Q: What is the target, and where does the binder sit?

A: It is heme exporter protein A from Gammaproteobacteria, possibly just one domain of it. The binder, a nanobody, sits on a mostly helical surface beside a loop. All structures and binding outcomes here come from prediction, and none is measured.

Q: The target sequence is: MPAPLQQAPLLQASQLYCERDERVLFARLDFTLHSGELVQVEGPNGAGKTTLMRSLTGLNQYFEGEVRWRGYSLAQDTTAFHAETLALGHHSGIKLPLTPTENLRWIAAARGISLHDLDARIAFSLDAVGLSGFEHQPAHTLSAGQKRRITLARLFLEPATLWVLDEPFSAIDKAGVAALEGLLGDHIQRGGAALVVTHHDLRLARPHHRLLLGQGRRGEWQWQEAVAA

The starting nanobody is: EVQLVESGGGLVQAGGSLRLSCAASGSIGISGVRRWYRQAPGKQRELVASISFFGVTQYVDSVKGRFTISRDNAENTLYLQMNSLKPEDTAVYYCWDYNDYFSGREYWGQGTQVTVSS

Folding the sequences together gives this model.
């Protein structure tokens, strides 16, 4: 039987350069990400991990280089990229006066999610992250871990090919960490892709790539290719 | 198609214990929410216990402290440990799974009989 053809890259980062306050965060940064792959982004605090994630997702425009989604430059059109990407930042982005249900309803509307069962799906997504019983109280009354879970509920509500997750394990207990690792594994197994900023040692069934930032004063970085076991 | 199959029911004396299992036939995956329901003769089906994807459990008051819901990720199996059984726990117990968040599909098992004699 013939070998399967290689899939075209989903995300390509080429010659990325970013400087902040006269400090080079990353320089000449190249990588590709294919269907079924995960990149763990690591580095010391202040190494530019969040800046890289914001640059890759179009939330930071102050960088040089190019990002392509399915071969098309994001400088030309970001519509397909944003439709296929779910980005969860370091800060939750939830509206603290609103309930978990209201937050997710607002996000679904902003994302153009047109489901006739939206409220039922929101309820199941909140139940999935363990917020049953908290759906209708203002988010500011919740613990940091509970607020994090509102954001994580989006993974169950919004279909996406690419997940961009910045510190998703913050304020999550040991059982939640294991559950989120399982969710990441399932996403990758189904042909999705992920970029994950974390210092947590991810325990996944499949090997994953690592991108290490902050490897020197000139924006040096290291790429550790996933190696089949 | 996913098919849920319960096992572990039977006849037991009051004060005894049983462990129910629910296995999925089909592809192995991570369910979002799993629940046990029960239905006594002539009564409506009622929720007994649920476990979220992140492991948060809930129980109906009548079984709290006596029943424990759990899951085994390696075996893709849902469990209900039932201790200190009472005659009023007699019912058909059903496994429930919400396994397709984007389509909103629910899956039910066929049920397993639990009978508690005095």
């Amino acid at each position: 039987m013939p070998a399967p053809l290689q899939q075209a890259p989903l995300l390509q980062a080429s010659q990325l350069y970013c400087e902040r306050d006269e400090r080079v965060l990353f320089a000449r940064l190249d990588f590709t990400l294919h269907s079924g792959e995960l990149v763990q982004v690591e580095g010391p605090n202040g190494a530019g991990k969040t800046t890289l994630m914001r640059s890759l997702t179009g939330l930071n425009q102050y960088f040089e280089g190019e990002v392509r989604w399915r071969g098309y430059s994001l400088a030309q059109d970001t519509t397909a990229f944003h439709a296929e990407t779910l980005a969860l930042g370091h800060h939750s982005g939830i509206k603290l006066p609103l309930t978990p249900t209201e937050n997710l309803r607002w996000i679904a509307a902003a994302r153009g999610i047109s489901l006739h069962d939206l409220d039922a799906r929101i309820a199941f997504s909140l139940d999935a992250v363990g917020l049953s019983g908290f759906e209708h109280q203002p988010a500011h009354t919740l613990s940091a871990g509970q607020k994090r879970r509102i954001t994580l509920a989006r993974l169950f509500l919004e279909p996406a090919t690419l997940w961009v997750l910045d510190e998703p394990f913050s304020a999550i207990d040991k059982a939640g960490v294991a559950a989120l690792e399982g969710l990441l594994g399932d996403h990758i197994q189904r042909g999705g892709a992920a970029l994950v900023v974390t210092h947590h040692d991810l325990r996944l069934a499949r090997p994953h790539h690592r991108l290490l930032l902050g490897q020197g004063r000139r924006g040096e970085w290291q790429w550790q290719e996933a190696v089949a076991a | 198609e996913v098919q849920l199959v319960e096992s572990g029911g039977g006849l037991v004396q009051a004060g005894g214990s049983l462990r129910l299992s629910c296995a999925a036939s089909g592809s192995i995956g991570i369910s979002g929410v799993r629940r046990w329901y029960r239905q006594a003769p002539g009564k409506q089906r009622e929720l007994v216990a649920s476990i979220s994807f992140f492991g948060v459990t809930q129980y109906v008051d009548s079984v709290k402290g006596r029943f424990t819901i759990s899951r085994d990720n390696a075996e893709n199996t849902l469990y209900l440990q039932m201790n200190s059984l009472k005659p009023e726990d007699t019912a058909v117990y059903y496994c429930w799974d919400y396994n397709d968040y984007f389509s909103g599909r629910e899956y039910w098992g066929q049920g397993t009989q639990v009978t508690v004699s005095s």

Numbering runs sequentially along each chain, with no antibody scheme. Each step mutates the parent sequence, the best nanobody so far. In CDR3, Tyr101 touches target Phe156 and makes a backbone hydrogen bond to target Arg121. Does Tyr101→Phe make the binder stickier?

A: No, it is predicted to be about equally sticky, so Tyr101 stays. Phenylalanine touches target Phe156 and Leu183 but loses the hydrogen bond, perhaps an even trade.

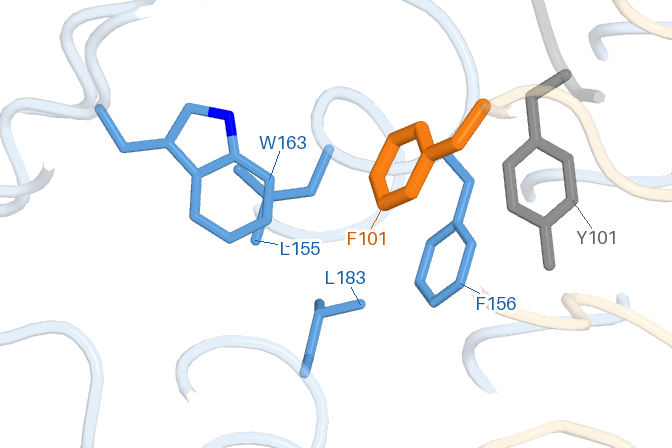
Tyr101→Phe, with the old side chain in gray, the new in orange, and target Leu155, Phe156, Trp163 and Leu183 in blue. Dashes in these pictures mark polar contacts in a single prediction; some don't hold up in repeat predictions, and the text doesn't count them.

Q: In CDR2, Ser52 rests against target Ala128. Does the Ser52→Arg variant bind less well than the parent sequence?

A: Yes, less well in the prediction, so Ser52 stays. No reliable pose emerges, so crowding by the long arginine is only a guess.

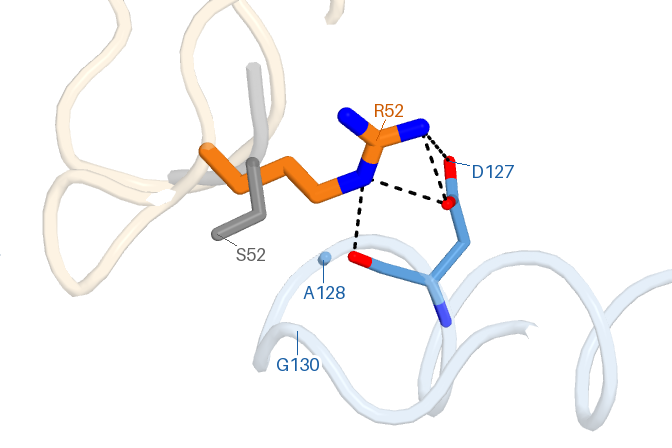
Ser52→Arg near target Asp127, Ala128 and Gly130.

Q: The backbone of Ser103 in CDR3 hydrogen-bonds to target Arg121. Would Ser103→Ala be a gain or a loss for binding?

A: Neither one, as modelled, and Ser103 is kept. Alanine only grazes Arg121, suggesting that this bond and the serine hydroxyl add little.

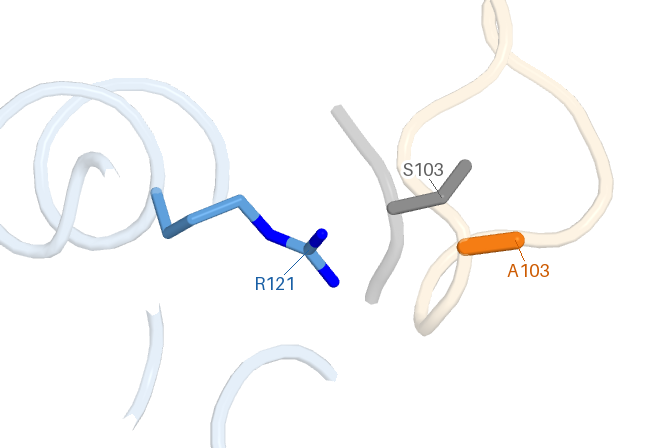
Ser103→Ala beside target Arg121.

Q: Asp100 in CDR3 has no consistent target contact. Does Asp100→Asn make this a better binder?

A: Yes, it is predicted to, and Asn100 joins the parent sequence. It lies against target Arg121 and Phe156, hydrogen-bonding to their backbones and to target Ser125. Unlike aspartate, an amide can donate hydrogen bonds to backbone carbonyls, which probably outweighs the contacts that binder Tyr101 and Phe102 lose.

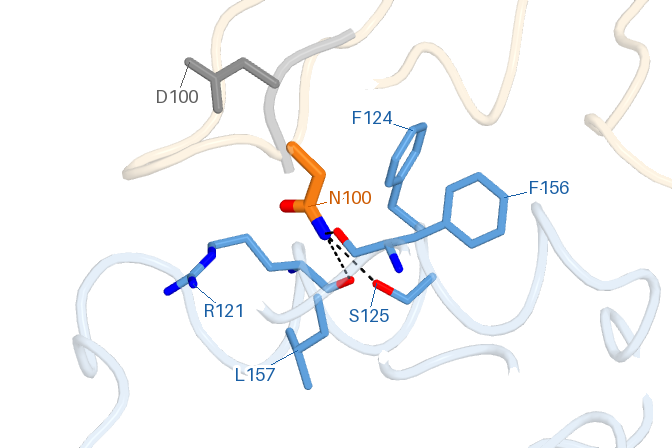
Asp100→Asn among target Arg121, Phe124, Ser125 and Phe156.

Q: Gly26 in CDR1 makes no lasting contact, while Tyr98 in CDR3 leans on target Phe124. Does Gly26→Tyr/Tyr98→Phe make the binder stickier?

A: No, it is computed to be less sticky, and both mutations are dropped. The pose is too uncertain to explain why, and neither mutation can be blamed alone.

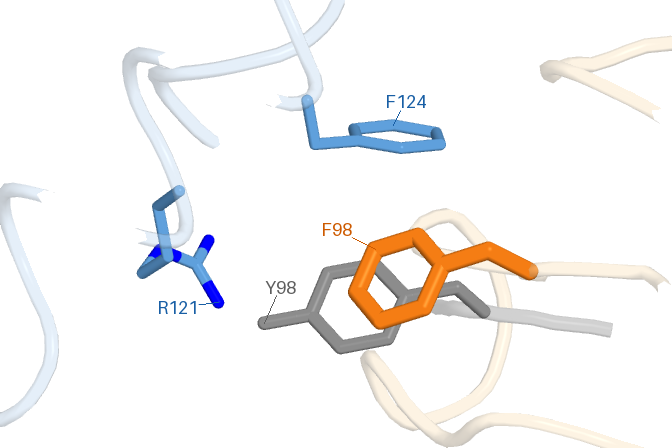
Tyr98→Phe beside target Arg121 and Phe124.

Q: Phe53 in CDR2 shares a backbone hydrogen bond with target Ala128 and touches target Phe156, Ala179, Gly182 and Leu183. Does the Phe53→Ile variant bind less well than the parent sequence?

A: No, it is predicted to bind better, so Ile53 is carried forward. It keeps only the Ala179 and Leu183 contacts, while binder Phe54 loses its backbone bond to target Ala128 and binder Asn100 lets go of target Arg121. The contacts do not explain this gain.

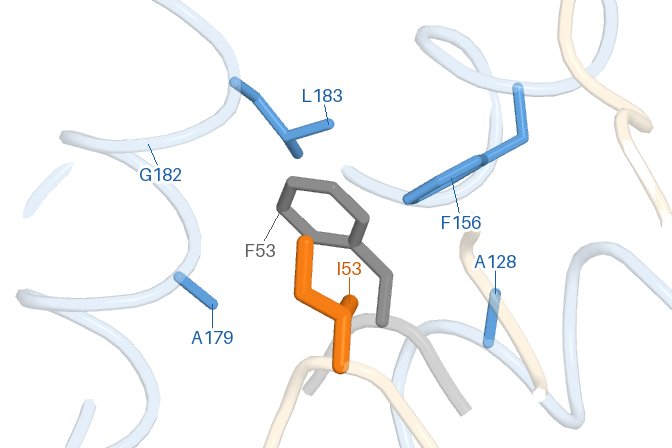
Phe53→Ile among target Ala128, Phe156, Ala179 and Leu183.

Q: With Ile53 resting on target Ala179 and Leu183, would Ile53→Tyr be a gain or a loss?

A: A predicted gain, and Tyr53 enters the parent sequence. It recovers the backbone bond to target Ala128 and the contact with target Phe156, and adds hydrogen bonds to the target's Asp186 and its Gly182 and Leu183 backbone. Binder Ile30 also shifts onto target His187 and Arg190. Since phenylalanine fares worse than isoleucine here, the hydroxyl probably makes the difference.

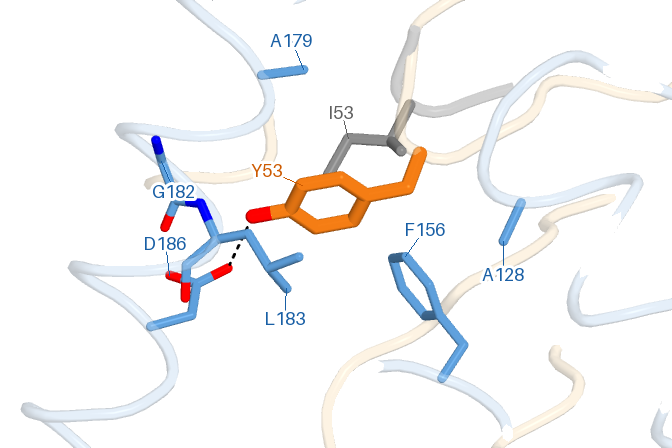
Ile53→Tyr among target Phe156, Gly182, Leu183 and Asp186.

Q: Binder Tyr101 now only brushes target Leu155, Phe156, Pro159, Trp163 and His187. Does Tyr101→Asn make this a better binder?

A: No, it is modelled as no different, and Tyr101 remains. Asparagine just skims Phe156. With phenylalanine also neutral, this side chain seems to contribute little.

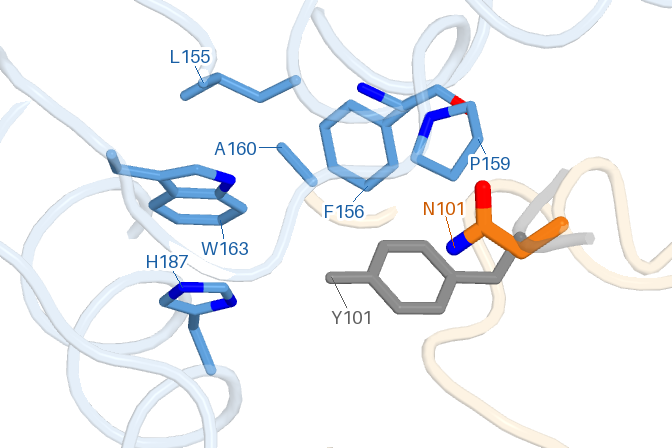
Tyr101→Asn near target Phe156, Pro159, Trp163 and His187.

Q: Ile30 in CDR1 lies against target Phe156, Leu183, Asp186, His187 and Arg190, and Gly104 in CDR3 grazes target Arg121. Does Ile30→Arg/Gly104→Ile make the binder stickier?

A: No, far less sticky by prediction, so neither is kept. Ile104 reaches target Asp117, Ala120 and Arg121. Arg30 hydrogen-bonds to His187 but gives up the isoleucine's packing and puts a positive charge near Arg190. That may be the cost, though this step cannot separate the two mutations.

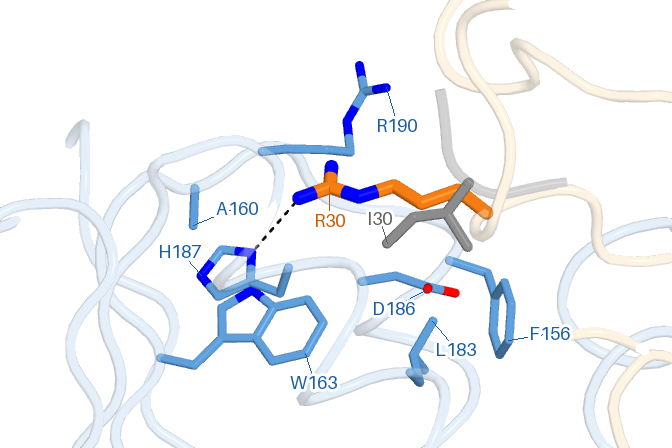
Ile30→Arg among target Phe156, Asp186, His187 and Arg190.

Q: Binder Tyr98 still leans on target Phe124. Does the Tyr98→Arg variant bind less well than the parent sequence?

A: Yes, it is expected to bind less well, and it is set aside. Arginine still touches Phe124, but binder Val33 no longer does, and binder Ile30 loses target Asp186 and His187. A flexible, charged chain may support the surrounding packing less well than a broad ring.

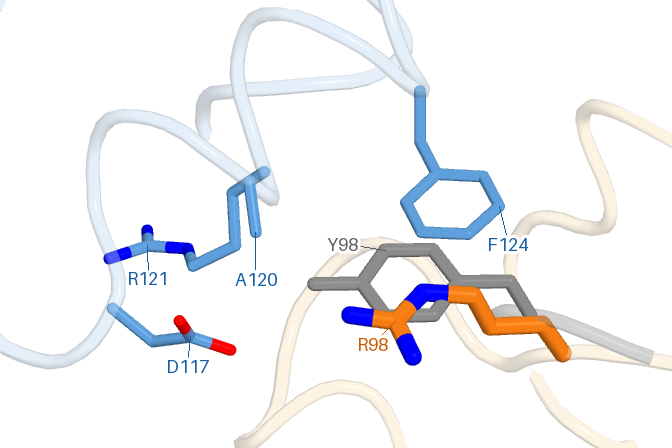
Tyr98→Arg near target Asp117, Ala120, Arg121 and Phe124.

Q: At that same contact with target Phe124, would Tyr98→His be a gain or a loss?

A: A loss, as computed, so the parent sequence stands. Histidine keeps the contact, but binder Val33 slips off target Phe124 and Ala128, and binder Ile30 off target His187. The smaller, more polar ring is probably a poorer partner for phenylalanine.

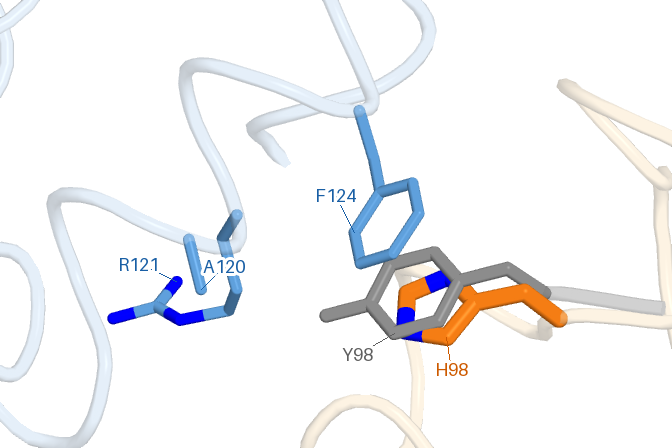
Tyr98→His beside target Ala120, Arg121 and Phe124.

Q: Phe54 in CDR2 has a backbone bond to target Ala128 and nestles among target Val129, Arg149, Leu152, Phe156, Gly176, Ala179 and Leu180. Does Phe54→Leu make this a better binder?

A: No, a far worse one in the prediction, so Phe54 stays. Leucine keeps the backbone bond but otherwise reaches only Val129 and Ala179. It seems too small to fill this largely hydrophobic pocket.

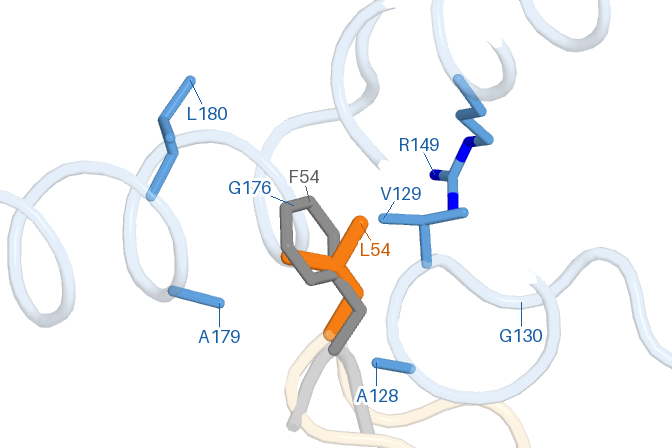
Phe54→Leu among target Val129, Arg149, Ala179 and Leu180.

Q: Gly32 in CDR1 hardly reaches target Ala128 and Phe156, and binder Tyr98 sits on target Phe124. Does Gly32→Leu/Tyr98→Trp make the binder stickier?

A: Yes, stickier as modelled, and both join the parent sequence. Leu32 presses against target Phe124, Ala128 and Phe156, while Trp98 covers target Ala120 and Phe124. Binder Tyr53 and Phe54 also close in on target Ala128. Burying more nonpolar surface probably helps, but neither mutation can take the credit alone.

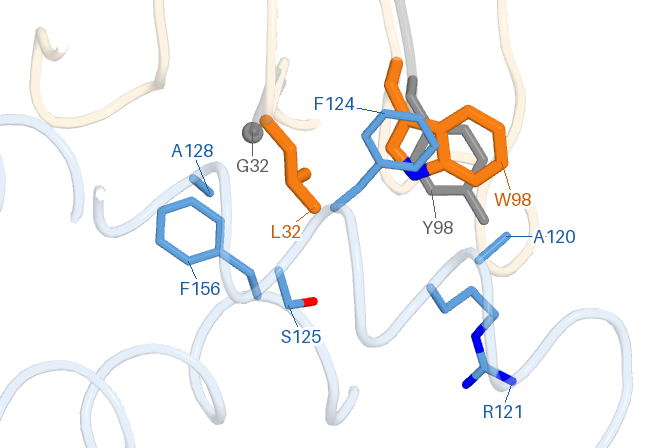
Gly32→Leu/Tyr98→Trp among target Ala120, Phe124, Ala128 and Phe156.

Q: Binder Ile30 now touches target Phe156, Leu183, Asp186 and Arg190. Does the variant with Ile30→Arg alone bind less well than the parent sequence?

A: Yes, predicted binding is far weaker, and Ile30 is retained. Arginine touches Leu183 and forms a salt bridge with Asp186. However, binder Tyr53 loses its hydrogen bonds to target Gly182 and Asp186, and binder Ile28 its backbone bond to target Arg190. The salt bridge apparently cannot repay the lost packing and displaced bonds.

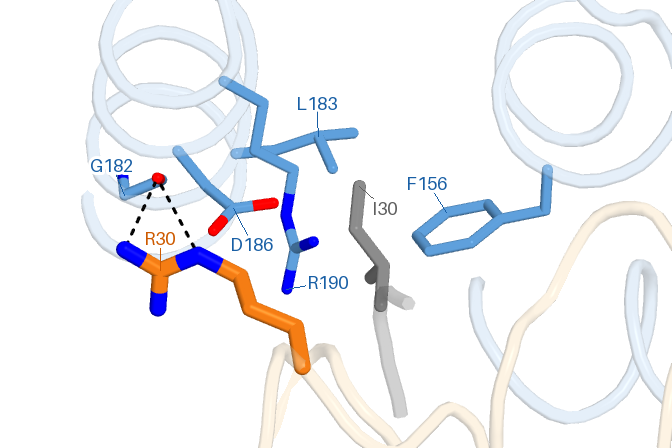
Ile30→Arg among target Gly182, Leu183, Asp186 and Arg190.

Q: Binder Leu32 sits among target Phe124, Ala128 and Phe156. Would Leu32→Lys be a gain or a loss?

A: A large predicted loss, so Leu32 stays. Lysine holds only Phe156, which binder Ile30 now misses, and binder Ile28 and Gly29 lose their backbone bonds to target Arg190. A charge is probably costly in this nonpolar patch.

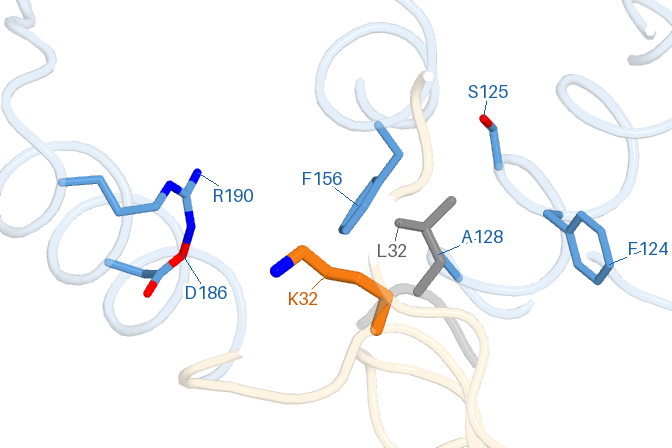
Leu32→Lys near target Phe124, Ala128, Phe156 and Arg190.

Q: In the current parent sequence, Phe54 has its backbone bond to target Ala128 and touches that residue along with target Val129, Leu152, Phe156, Gly176 and Ala179. Does Phe54→Leu make a better binder in this setting?

A: No, it is again computed to be far worse and is dropped. Leucine retains just the backbone bond and the Val129 contact, suggesting that extra packing nearby cannot replace the ring.

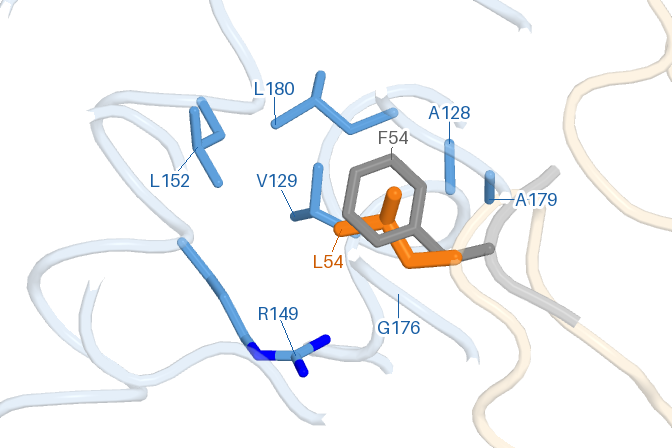
Phe54→Leu among target Val129, Leu152, Gly176 and Ala179.

Q: Which design comes out best overall?

A: The one carrying Gly32→Leu/Phe53→Tyr/Tyr98→Trp/Asp100→Asn. It is predicted to bind far better than the start, with a confidently modelled interface, although Asn100 is no longer among its steady contacts.

Its sequence is: EVQLVESGGGLVQAGGSLRLSCAASGSIGISLVRRWYRQAPGKQRELVASISYFGVTQYVDSVKGRFTISRDNAENTLYLQMNSLKPEDTAVYYCWDWNNYFSGREYWGQGTQVTVSS

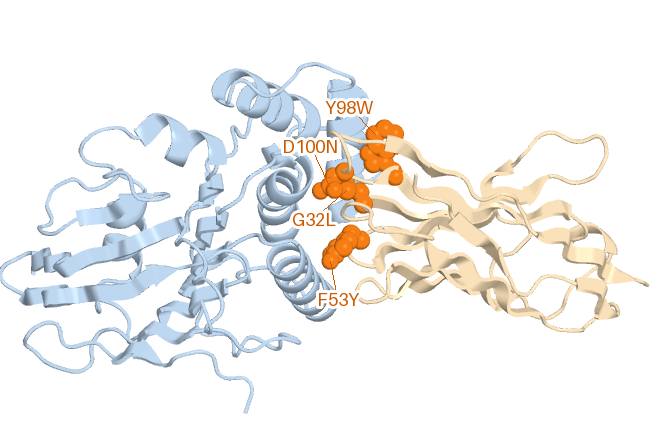
The final complex, with the target in pale blue, the binder in pale orange and side chains that differ from the start as orange spheres.

Q: What does this target want from a binder?

A: The predictions favor nonpolar cover over target Phe124, Ala128, Phe156 and Leu183, edged with hydrogen bonds. In the binder's CDR2, that means Phe54 filling its pocket and Tyr53 offering a hydroxyl to target Asp186 and the nearby backbone, with both backbone-bonded to target Ala128. In CDR1, they favor aliphatic side chains, Ile30 and Leu32. In CDR3, they favor a large aromatic at 98, with tryptophan's gain seen only alongside Leu32, and a neutral amide over an acid at 100. Binder positions 101 and 103 tolerate the changes tried.

They disfavor shrinking binder Phe54 to leucine, histidine at 98, and long, positively charged side chains at binder positions 30, 32, 52 and 98, even where a salt bridge can form.